Interviewer: The target is a nuclear transport factor 2 family protein from Flavobacteriaceae.

Target sequence: MKHLFFIVFSLLCFIGISQNNNNANFIEKKLVTKTIKKYINGSSYNKLDVLEQVFAKEATLYLTIKGDLKIITPKEYVAFFKGEYGQSNGRIGKILSTVIHHDIATATVEILIPDRKLKFIDIFLLRKIENEWKIISKTATMQHL

Starting minibinder: MSSKMSVKEAFEAKEKQFEEFLKQVQEAREQLIKDDDDSSSSSEDIEELEQMMNQQMFMYMLQMLLLLLLMKME

The two are predicted to dock like this:
Amino acid sequence: MKHLFFIVFSLLCFIGISQNNNNANFIEKKLVTKTIKKYINGSSYNKLDVLEQVFAKEATLYLTIKGDLKIITPKEYVAFFKGEYGQSNGRIGKILSTVIHHDIATATVEILIPDRKLKFIDIFLLRKIENEWKIISKTATMQHL
Amino acid sequence: MSSKMSVKEAFEAKEKQFEEFLKQVQEAREQLIKDDDDSSSSSEDIEELEQMMNQQMFMYMLQMLLLLLLMKME
């Protein structure tokens, strides 16, 4: 009776710790995913306001342009998108993975452009700022299909 | 000092944990709704969040009931 009481009580305390961690991770993963989906939508449909908004104010992008590593701002990045607002530009995004640690995260995204036979792998660094997940940096590699 | 006090503290901690959980779910739901330009994608995420919330509500209820039973066994 006394041993059963201690065993059950100890299990309840242990379950509570695991439950709290699992719940927090699930919730934050949904929120990180939302930020990444906004990036995919903004960049695929030329929604420059949406695309710029998912980046933190001081975010940096490390992109290879004509063989050279360039460091650019979100404002400079969104200027690359010249299509009509809300029209598909043929980019197809897929989230490959997300990893979350408290208020920081990483995400890996595949971007296909079938018409040009291009594939990008984007890696994002995210931080939760003022209770909202923002992209603080992005890098990418390009592969011809 | 008594085991009754310890179980009561565990029950109150569980209540607080559950209240904090519900607050986190509500804040997440609001963020998912606020930025929704694609209702089908956000709707699926909101449904999954609500399913997780319902499962956790059931688990919290069972845990608190068991703590009440432990208090009565004292």

Designer: All structures are computed, and each effect comes from comparing predicted interfaces rather than from measurement.

Interviewer: The first step makes binder replacements S3F and L49M. Ser3 has no steady partner, and Leu49 grazes the target's Phe26 and Ile27. What happens?

Designer: Predicted affinity decreases, so the starting design remains the template, the best so far. Phe3 reaches target Phe5 and Met49 stays marginal, but binder Gln56 and Tyr60 stop packing against target Gln19, which may outweigh the new contact.

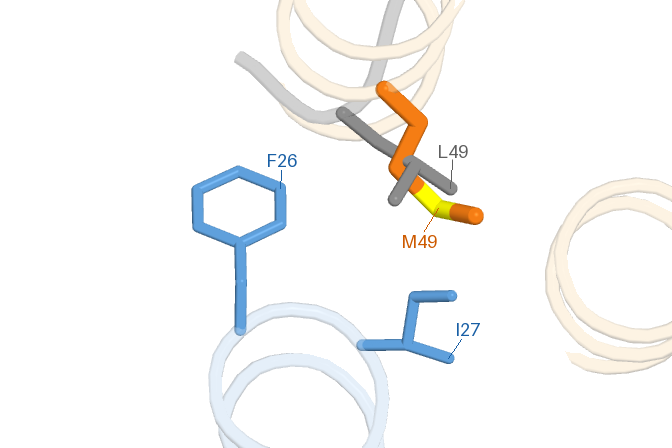
L49M beside target Phe26 and Ile27, with the old side chain gray, the new one orange and target residues blue. Only one of the repeated predictions is pictured each time, with dashes for its possible hydrogen bonds; only those that persist from model to model count as bonds in the text.

Interviewer: What about V25E, E48L and L66I? Val25 brushes target Ile27, Glu48 forms a salt bridge with Lys30, and Leu66 rests on Leu12.

Designer: They score below the template. The pose shifts: Glu25 has no partner, Leu48 moves to target Phe26, and Ile66 meets Phe5, Val8 and Phe9. Losing the salt bridge and the packing of binder Val7 and Ala10 probably hurts.

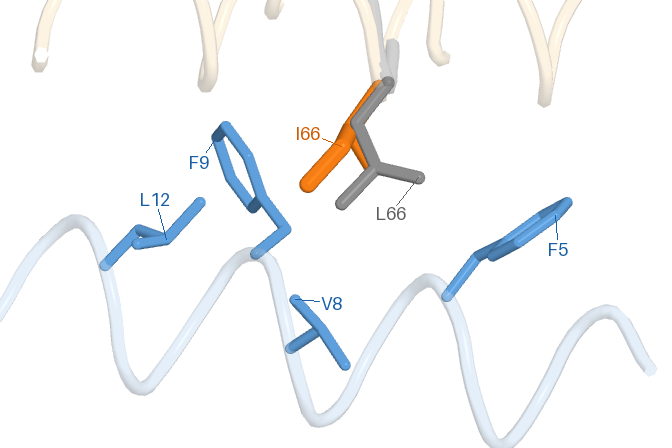
L66I near target Phe5, Val8, Phe9 and Leu12, with the old binder laid onto the new pose.

Interviewer: Next come D36Y, D45N and M59R. Asp45 pairs with target Lys30 and Lys37, while Asp36 skims Lys34 and Met59 skims Gln19.

Designer: A large predicted loss. Asn45 still touches target Lys30, Tyr36 finds no partner, and Arg59 stays peripheral. Giving up salt bridges with little in return may contribute, though no replacement is isolated.

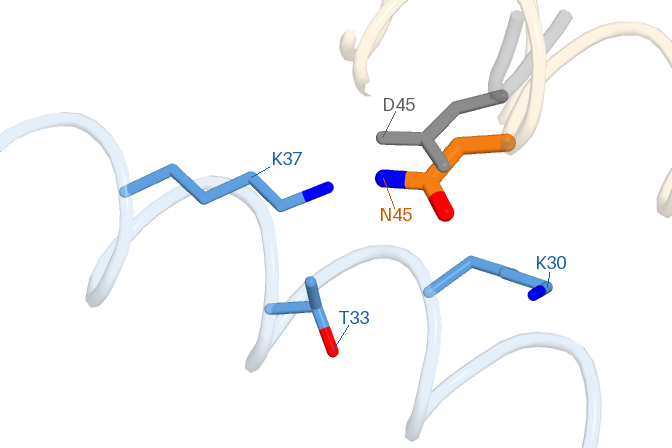
D45N with target Lys30, Thr33 and Lys37.

Interviewer: And Q17D, M52H and L70M? Gln17 hydrogen-bonds to the backbone of target Gly16, Met52 covers Phe26 and Ile27, and Leu70 contacts Phe5, Val8 and Phe9.

Designer: Predicted affinity increases, and this becomes the template. Asp17 hydrogen-bonds to target Asn20, His52 bonds to Asn23 while retaining Phe26, and Met70 keeps Phe5 and Phe9. Polar partners plausibly suit those asparagines, but the three replacements share the credit.

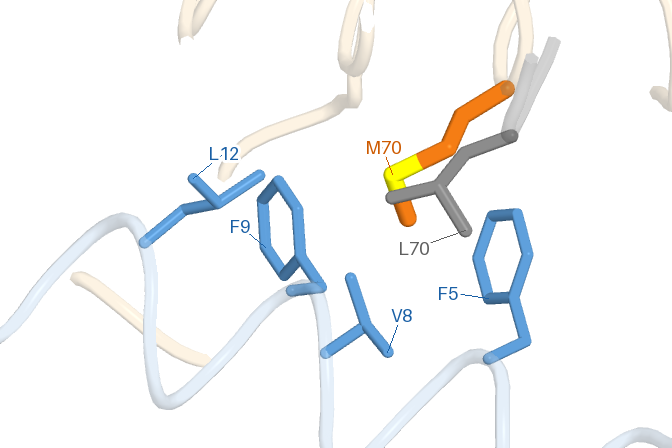
L70M with target Phe5, Val8, Phe9 and Leu12.

Interviewer: Take D45S, Q63T and E74L. Asp45 bridges to target Lys30 and Lys37, Gln63 touches Leu12 and hydrogen-bonds to Gln19, and Glu74 leans on Phe5.

Designer: These are expected to reduce affinity. Ser45 hardly reaches target Lys30, Thr63 and Leu74 have no steady partners, and binder Tyr60 loses its contacts. Serine and threonine may be too short here.

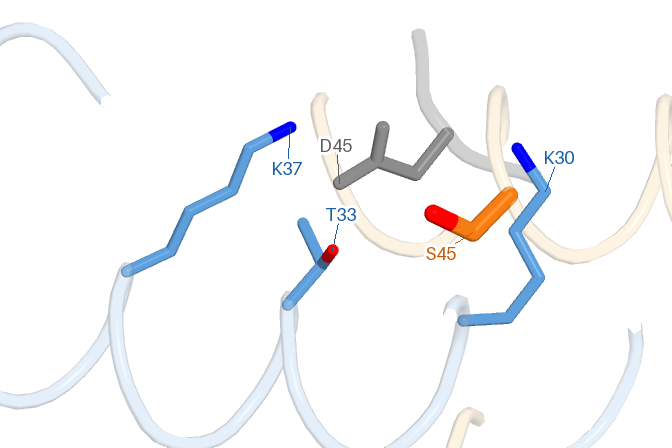
D45S with target Lys30, Thr33 and Lys37.

Interviewer: How do L32E, E48D and M70F fare? Leu32 lies against target Leu31 and Lys34, Glu48 pairs with Lys30, and Met70 sits on Phe5 and Phe9.

Designer: Far below the template, with no reliable predicted placement of the binder. There are no contacts to interpret, though a charge beside target Leu31 or a rigid ring among the phenylalanines could be unfavorable.

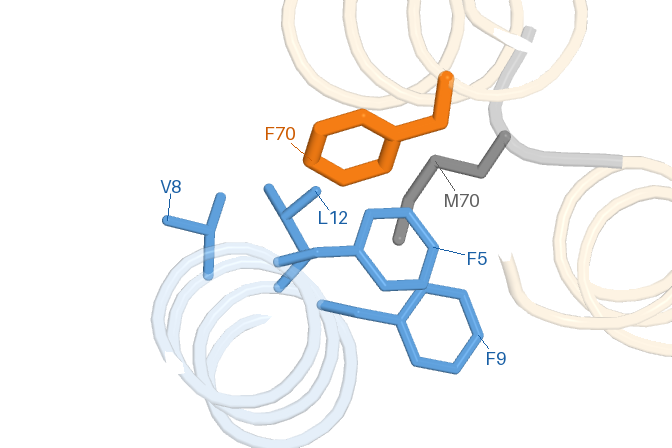
M70F with target Phe5, Val8, Phe9 and Leu12.

Interviewer: Consider S6F, S42R and Q63N. Ser6 lightly touches target Phe9 and Ser42 brushes Lys34, while Gln63 engages Leu12 and Gln19.

Designer: Predicted affinity falls. The binder's new Phe6 meets the target's Phe6 and Phe9, but Arg42 has no partner, Asn63 only grazes Leu12 and Gln19, and binder Tyr60 disengages. The shorter amide probably cannot span glutamine's distance.

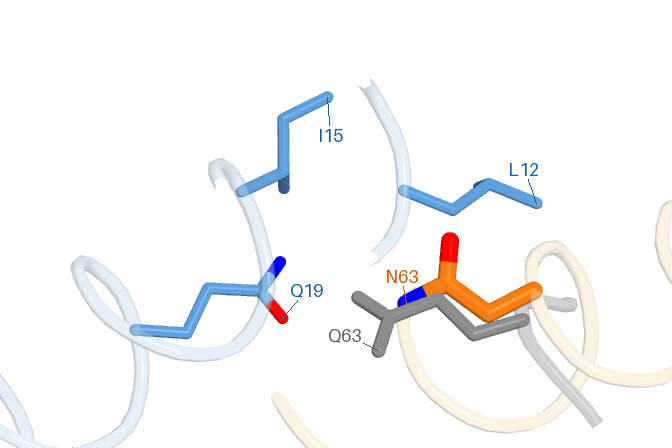
Q63N with target Leu12, Ile15 and Gln19.

Interviewer: What of S2P, S6T and Q31K? Ser2 is free, Ser6 grazes target Phe9, and Gln31 contacts Leu31 and hydrogen-bonds to the Asn131 backbone.

Designer: Predicted affinity is essentially unchanged, and the template stays. Pro2 and Thr6 behave like the serines. Lys31 preserves both interactions, which may explain why it is tolerated despite the like charge of target Lys128 nearby.

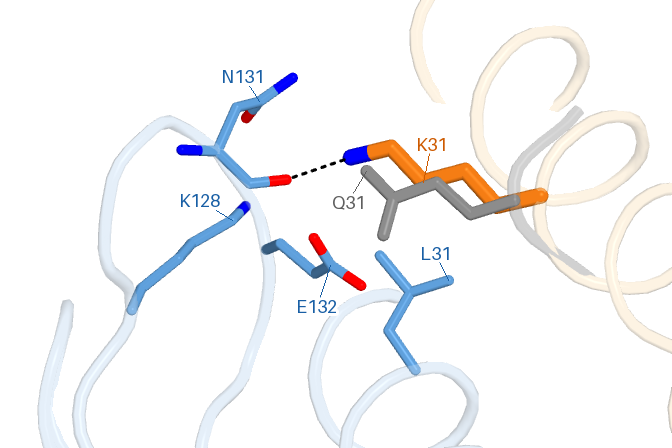
Q31K with target Leu31, Lys128, Asn131 and Glu132.

Interviewer: Now L32W and M70W. Leu32 contacts target Leu31 and Lys34, and Met70 contacts Phe5 and Phe9.

Designer: The predicted loss is large, and no trustworthy pose emerges. Tryptophan may be too bulky at either site, but the pair cannot be separated.

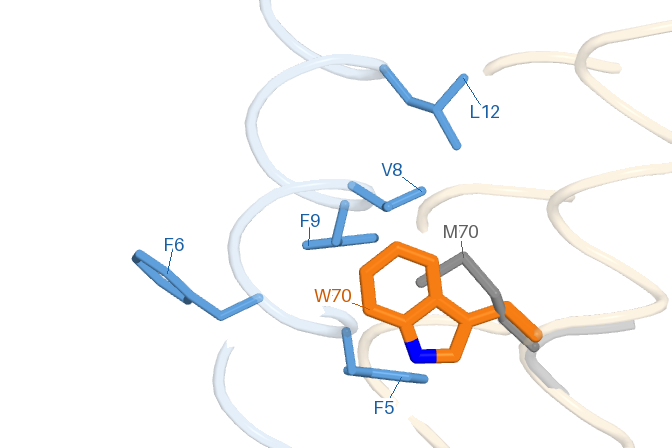
M70W laid onto the earlier design's pose, with target Phe5, Phe6, Val8, Phe9 and Leu12.

Interviewer: And K14G, L32M and Q63L? Lys14 skims target Gly16 and Gln19, Leu32 sits against Leu31 and Lys34, and Gln63 engages Leu12 and Gln19.

Designer: Predicted affinity drops sharply. Gly14 has no partner, Met32 trades target Leu31 for Lys30, and Leu63 keeps Leu12 but cannot hydrogen-bond to Gln19. Binder Tyr60 lets go too. Those losses likely matter, and glycine may loosen the first helix.

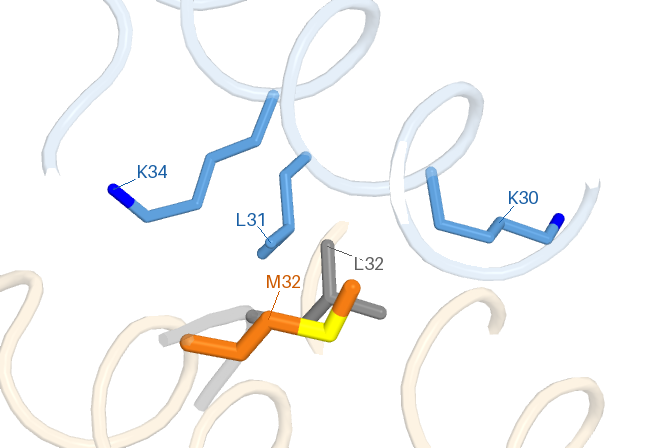
L32M with target Lys30, Leu31 and Lys34.

Interviewer: Then H52L and E74Y. His52 hydrogen-bonds to target Asn23 and touches Phe26, while Glu74 rests on Phe5.

Designer: The pair scores below the template. Leu52 covers target Asn23, Phe26 and Ile27, and Tyr74 reaches Lys2 and Phe5. The extra packing apparently fails to repay the lost hydrogen bond and losses at binder Val7, Asp45 and Tyr60.

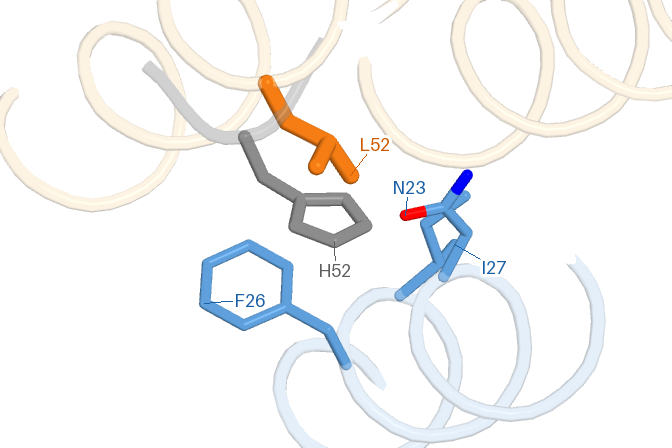
H52L with target Asn23, Phe26 and Ile27.

Interviewer: What do E48K and Q56R do? Glu48 pairs with target Lys30, and Gln56 hydrogen-bonds to Gln19 and Asn23.

Designer: They are expected to reduce affinity greatly, and the binder's position becomes uncertain. Lys48 would face a like charge at target Lys30, and arginine may fit poorly between the amides, but both explanations are inferences.

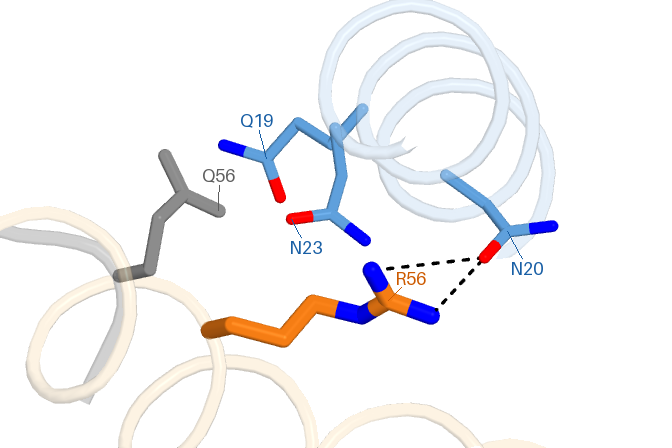
Q56R with target Gln19, Asn20 and Asn23.

Interviewer: How about A28N and L66E? Ala28 sits against target Leu31, and Leu66 against Val8 and Leu12.

Designer: A steep predicted loss, with no dependable pose. Both put polar groups against hydrophobic surface, where shedding water would probably cost more than it returns.

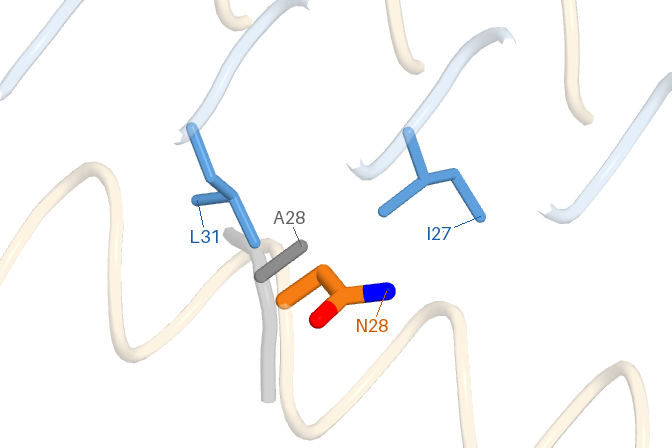
A28N with target Ile27 and Leu31.

Interviewer: Next are D17P, Y60F and L67E. Asp17 and Tyr60 hydrogen-bond to target Asn20, Tyr60 also touches Gln19, and Leu67 contacts Phe9 and Leu12.

Designer: This scores far below the template. Pro17 and Phe60 lose their partners, Glu67 merely brushes target Phe9, and binder Val7 and Ala10 disengage. Missing hydrogen bonds, proline in a helix and charge on a hydrophobic patch could all contribute.

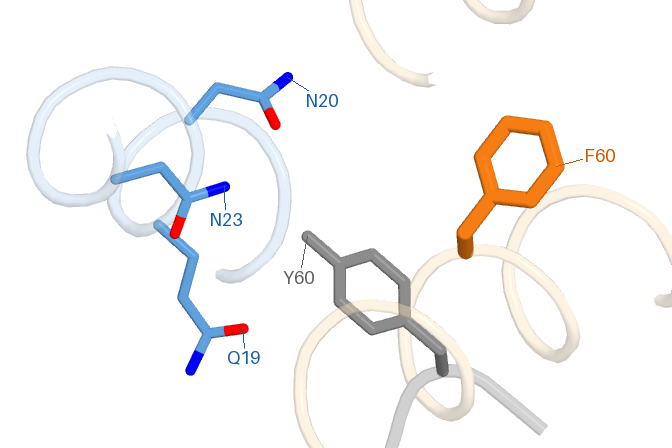
Y60F with target Gln19, Asn20 and Asn23.

Interviewer: And F21Y, Q31P and L66G? Phe21 lies on target Asn23 and Ile27, Gln31 engages Leu31 and the Asn131 backbone, and Leu66 touches Val8 and Leu12.

Designer: Predicted affinity decreases greatly. Tyr21 keeps its contacts, but Pro31 loses the hydrogen bond, Gly66 has no partner, and binder Tyr60 detaches. Proline and glycine may also destabilize their helices.

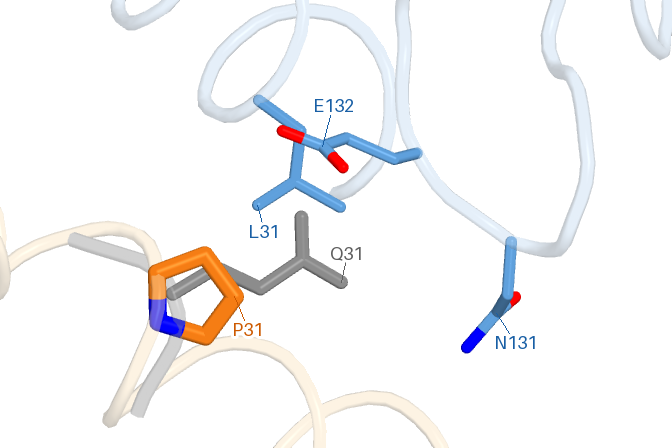
Q31P with target Leu31, Asn131 and Glu132.

Interviewer: Consider E48D and L49V. Glu48 bridges to target Lys30, and Leu49 rests on Phe26.

Designer: A predicted loss. Asp48 retains the salt bridge, while Val49 leaves target Phe26 for Lys30. Charge alone seems insufficient, and the shorter side chains may fit less well.

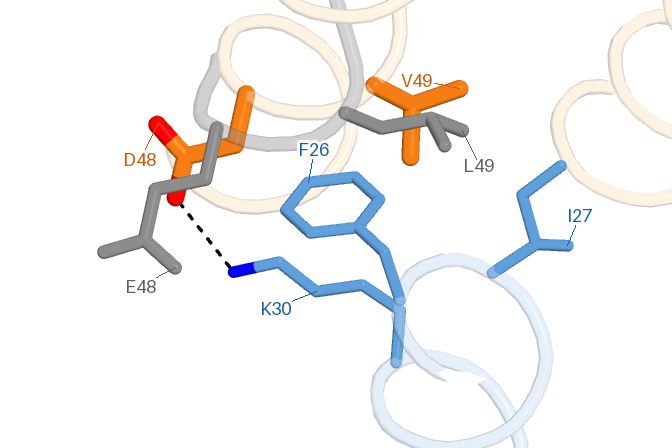
E48D and L49V with target Phe26, Ile27 and Lys30.

Interviewer: What follows from S42D and Q56H? Ser42 grazes target Lys34, and Gln56 hydrogen-bonds to Gln19 and Asn23.

Designer: Predicted affinity falls steeply, although Asp42 gains a salt bridge to target Lys34. His56 touches both amides but bonds only to Asn23, and binder Tyr60 loses Gln19 and Asn20. Disrupting that network is the likelier cause.

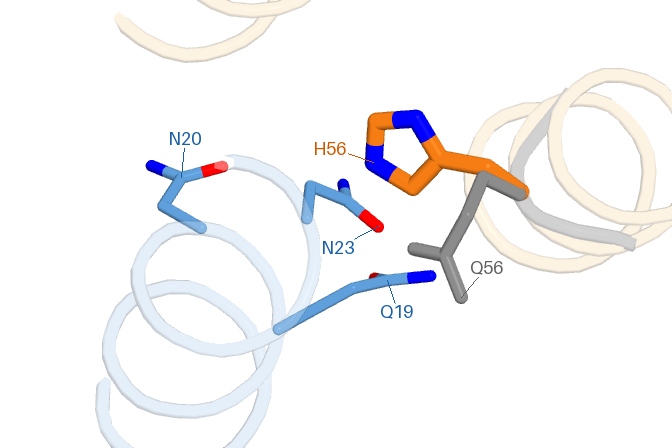
Q56H with target Gln19, Asn20 and Asn23.

Interviewer: And D45L with M59L? Asp45 forms salt bridges with target Lys30 and Lys37, and Met59 skims Gln19.

Designer: They are expected to enhance affinity, and become the template. Leu45 settles against target Thr33 and Lys34, Leu59 stays marginal, and binder Asp17 and Val25 gain packing with Asn20 and Ile27. Lysine's hydrocarbon stem can accommodate leucine, which may supply what asparagine and serine did not. The salt bridges appear dispensable, though Leu59 may share the credit.

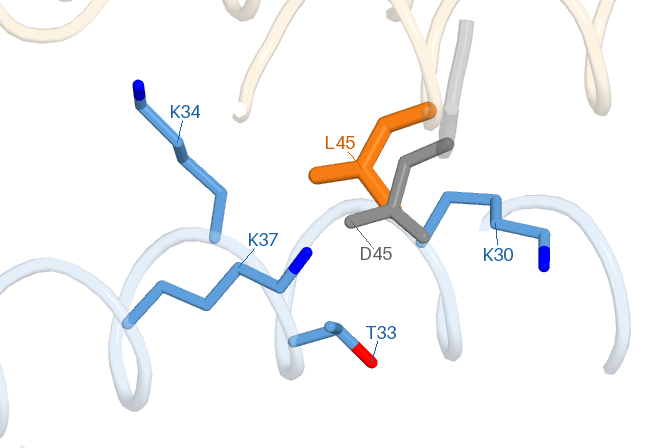
D45L with target Lys30, Thr33, Lys34 and Lys37.

Interviewer: Which design is best overall?

Designer: The one carrying Q17D, M52H, L70M, D45L and M59L. It scores above the start and has a confidently predicted interface.

Final sequence: MSSKMSVKEAFEAKEKDFEEFLKQVQEAREQLIKDDDDSSSSSELIEELEQHMNQQMFLYMLQMLLLLLMMKME

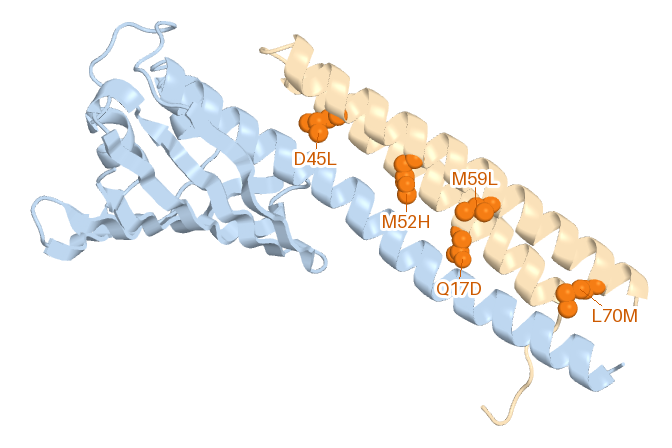
The whole final complex, with the target pale blue, the binder pale orange and side chains that differ from the start as orange spheres.

Interviewer: What does this target want from a binder?

Designer: The predictions favor matching each stretch of its helical surface, though combined replacements leave individual preferences tentative. Target Phe5, Phe9 and Leu12 take aliphatic side chains from binder Val7, Ala10, Leu66, Leu67 and Met70. Target Gln19, Asn20 and Asn23 favor hydrogen-bonding partners of suitable reach: binder Asp17, His52, Gln56, Tyr60 and Gln63. Tyr60 loses contact in many lower-scoring designs.

Farther along, binder Phe21, Val25, Ala28, Leu32 and Leu49 provide hydrophobic cover for target Phe26, Ile27 and Leu31, while Gln31, or a lysine there, reaches the Asn131 backbone. Binder Glu48 supplies an acid for target Lys30, and Leu45 offers nonpolar surface to Thr33 and Lys34.

The predictions disfavor charges on hydrophobic patches, aromatic bulk at binder positions 32 and 70, shorter side chains at 63, a positive charge at 48, and proline or glycine within the helices.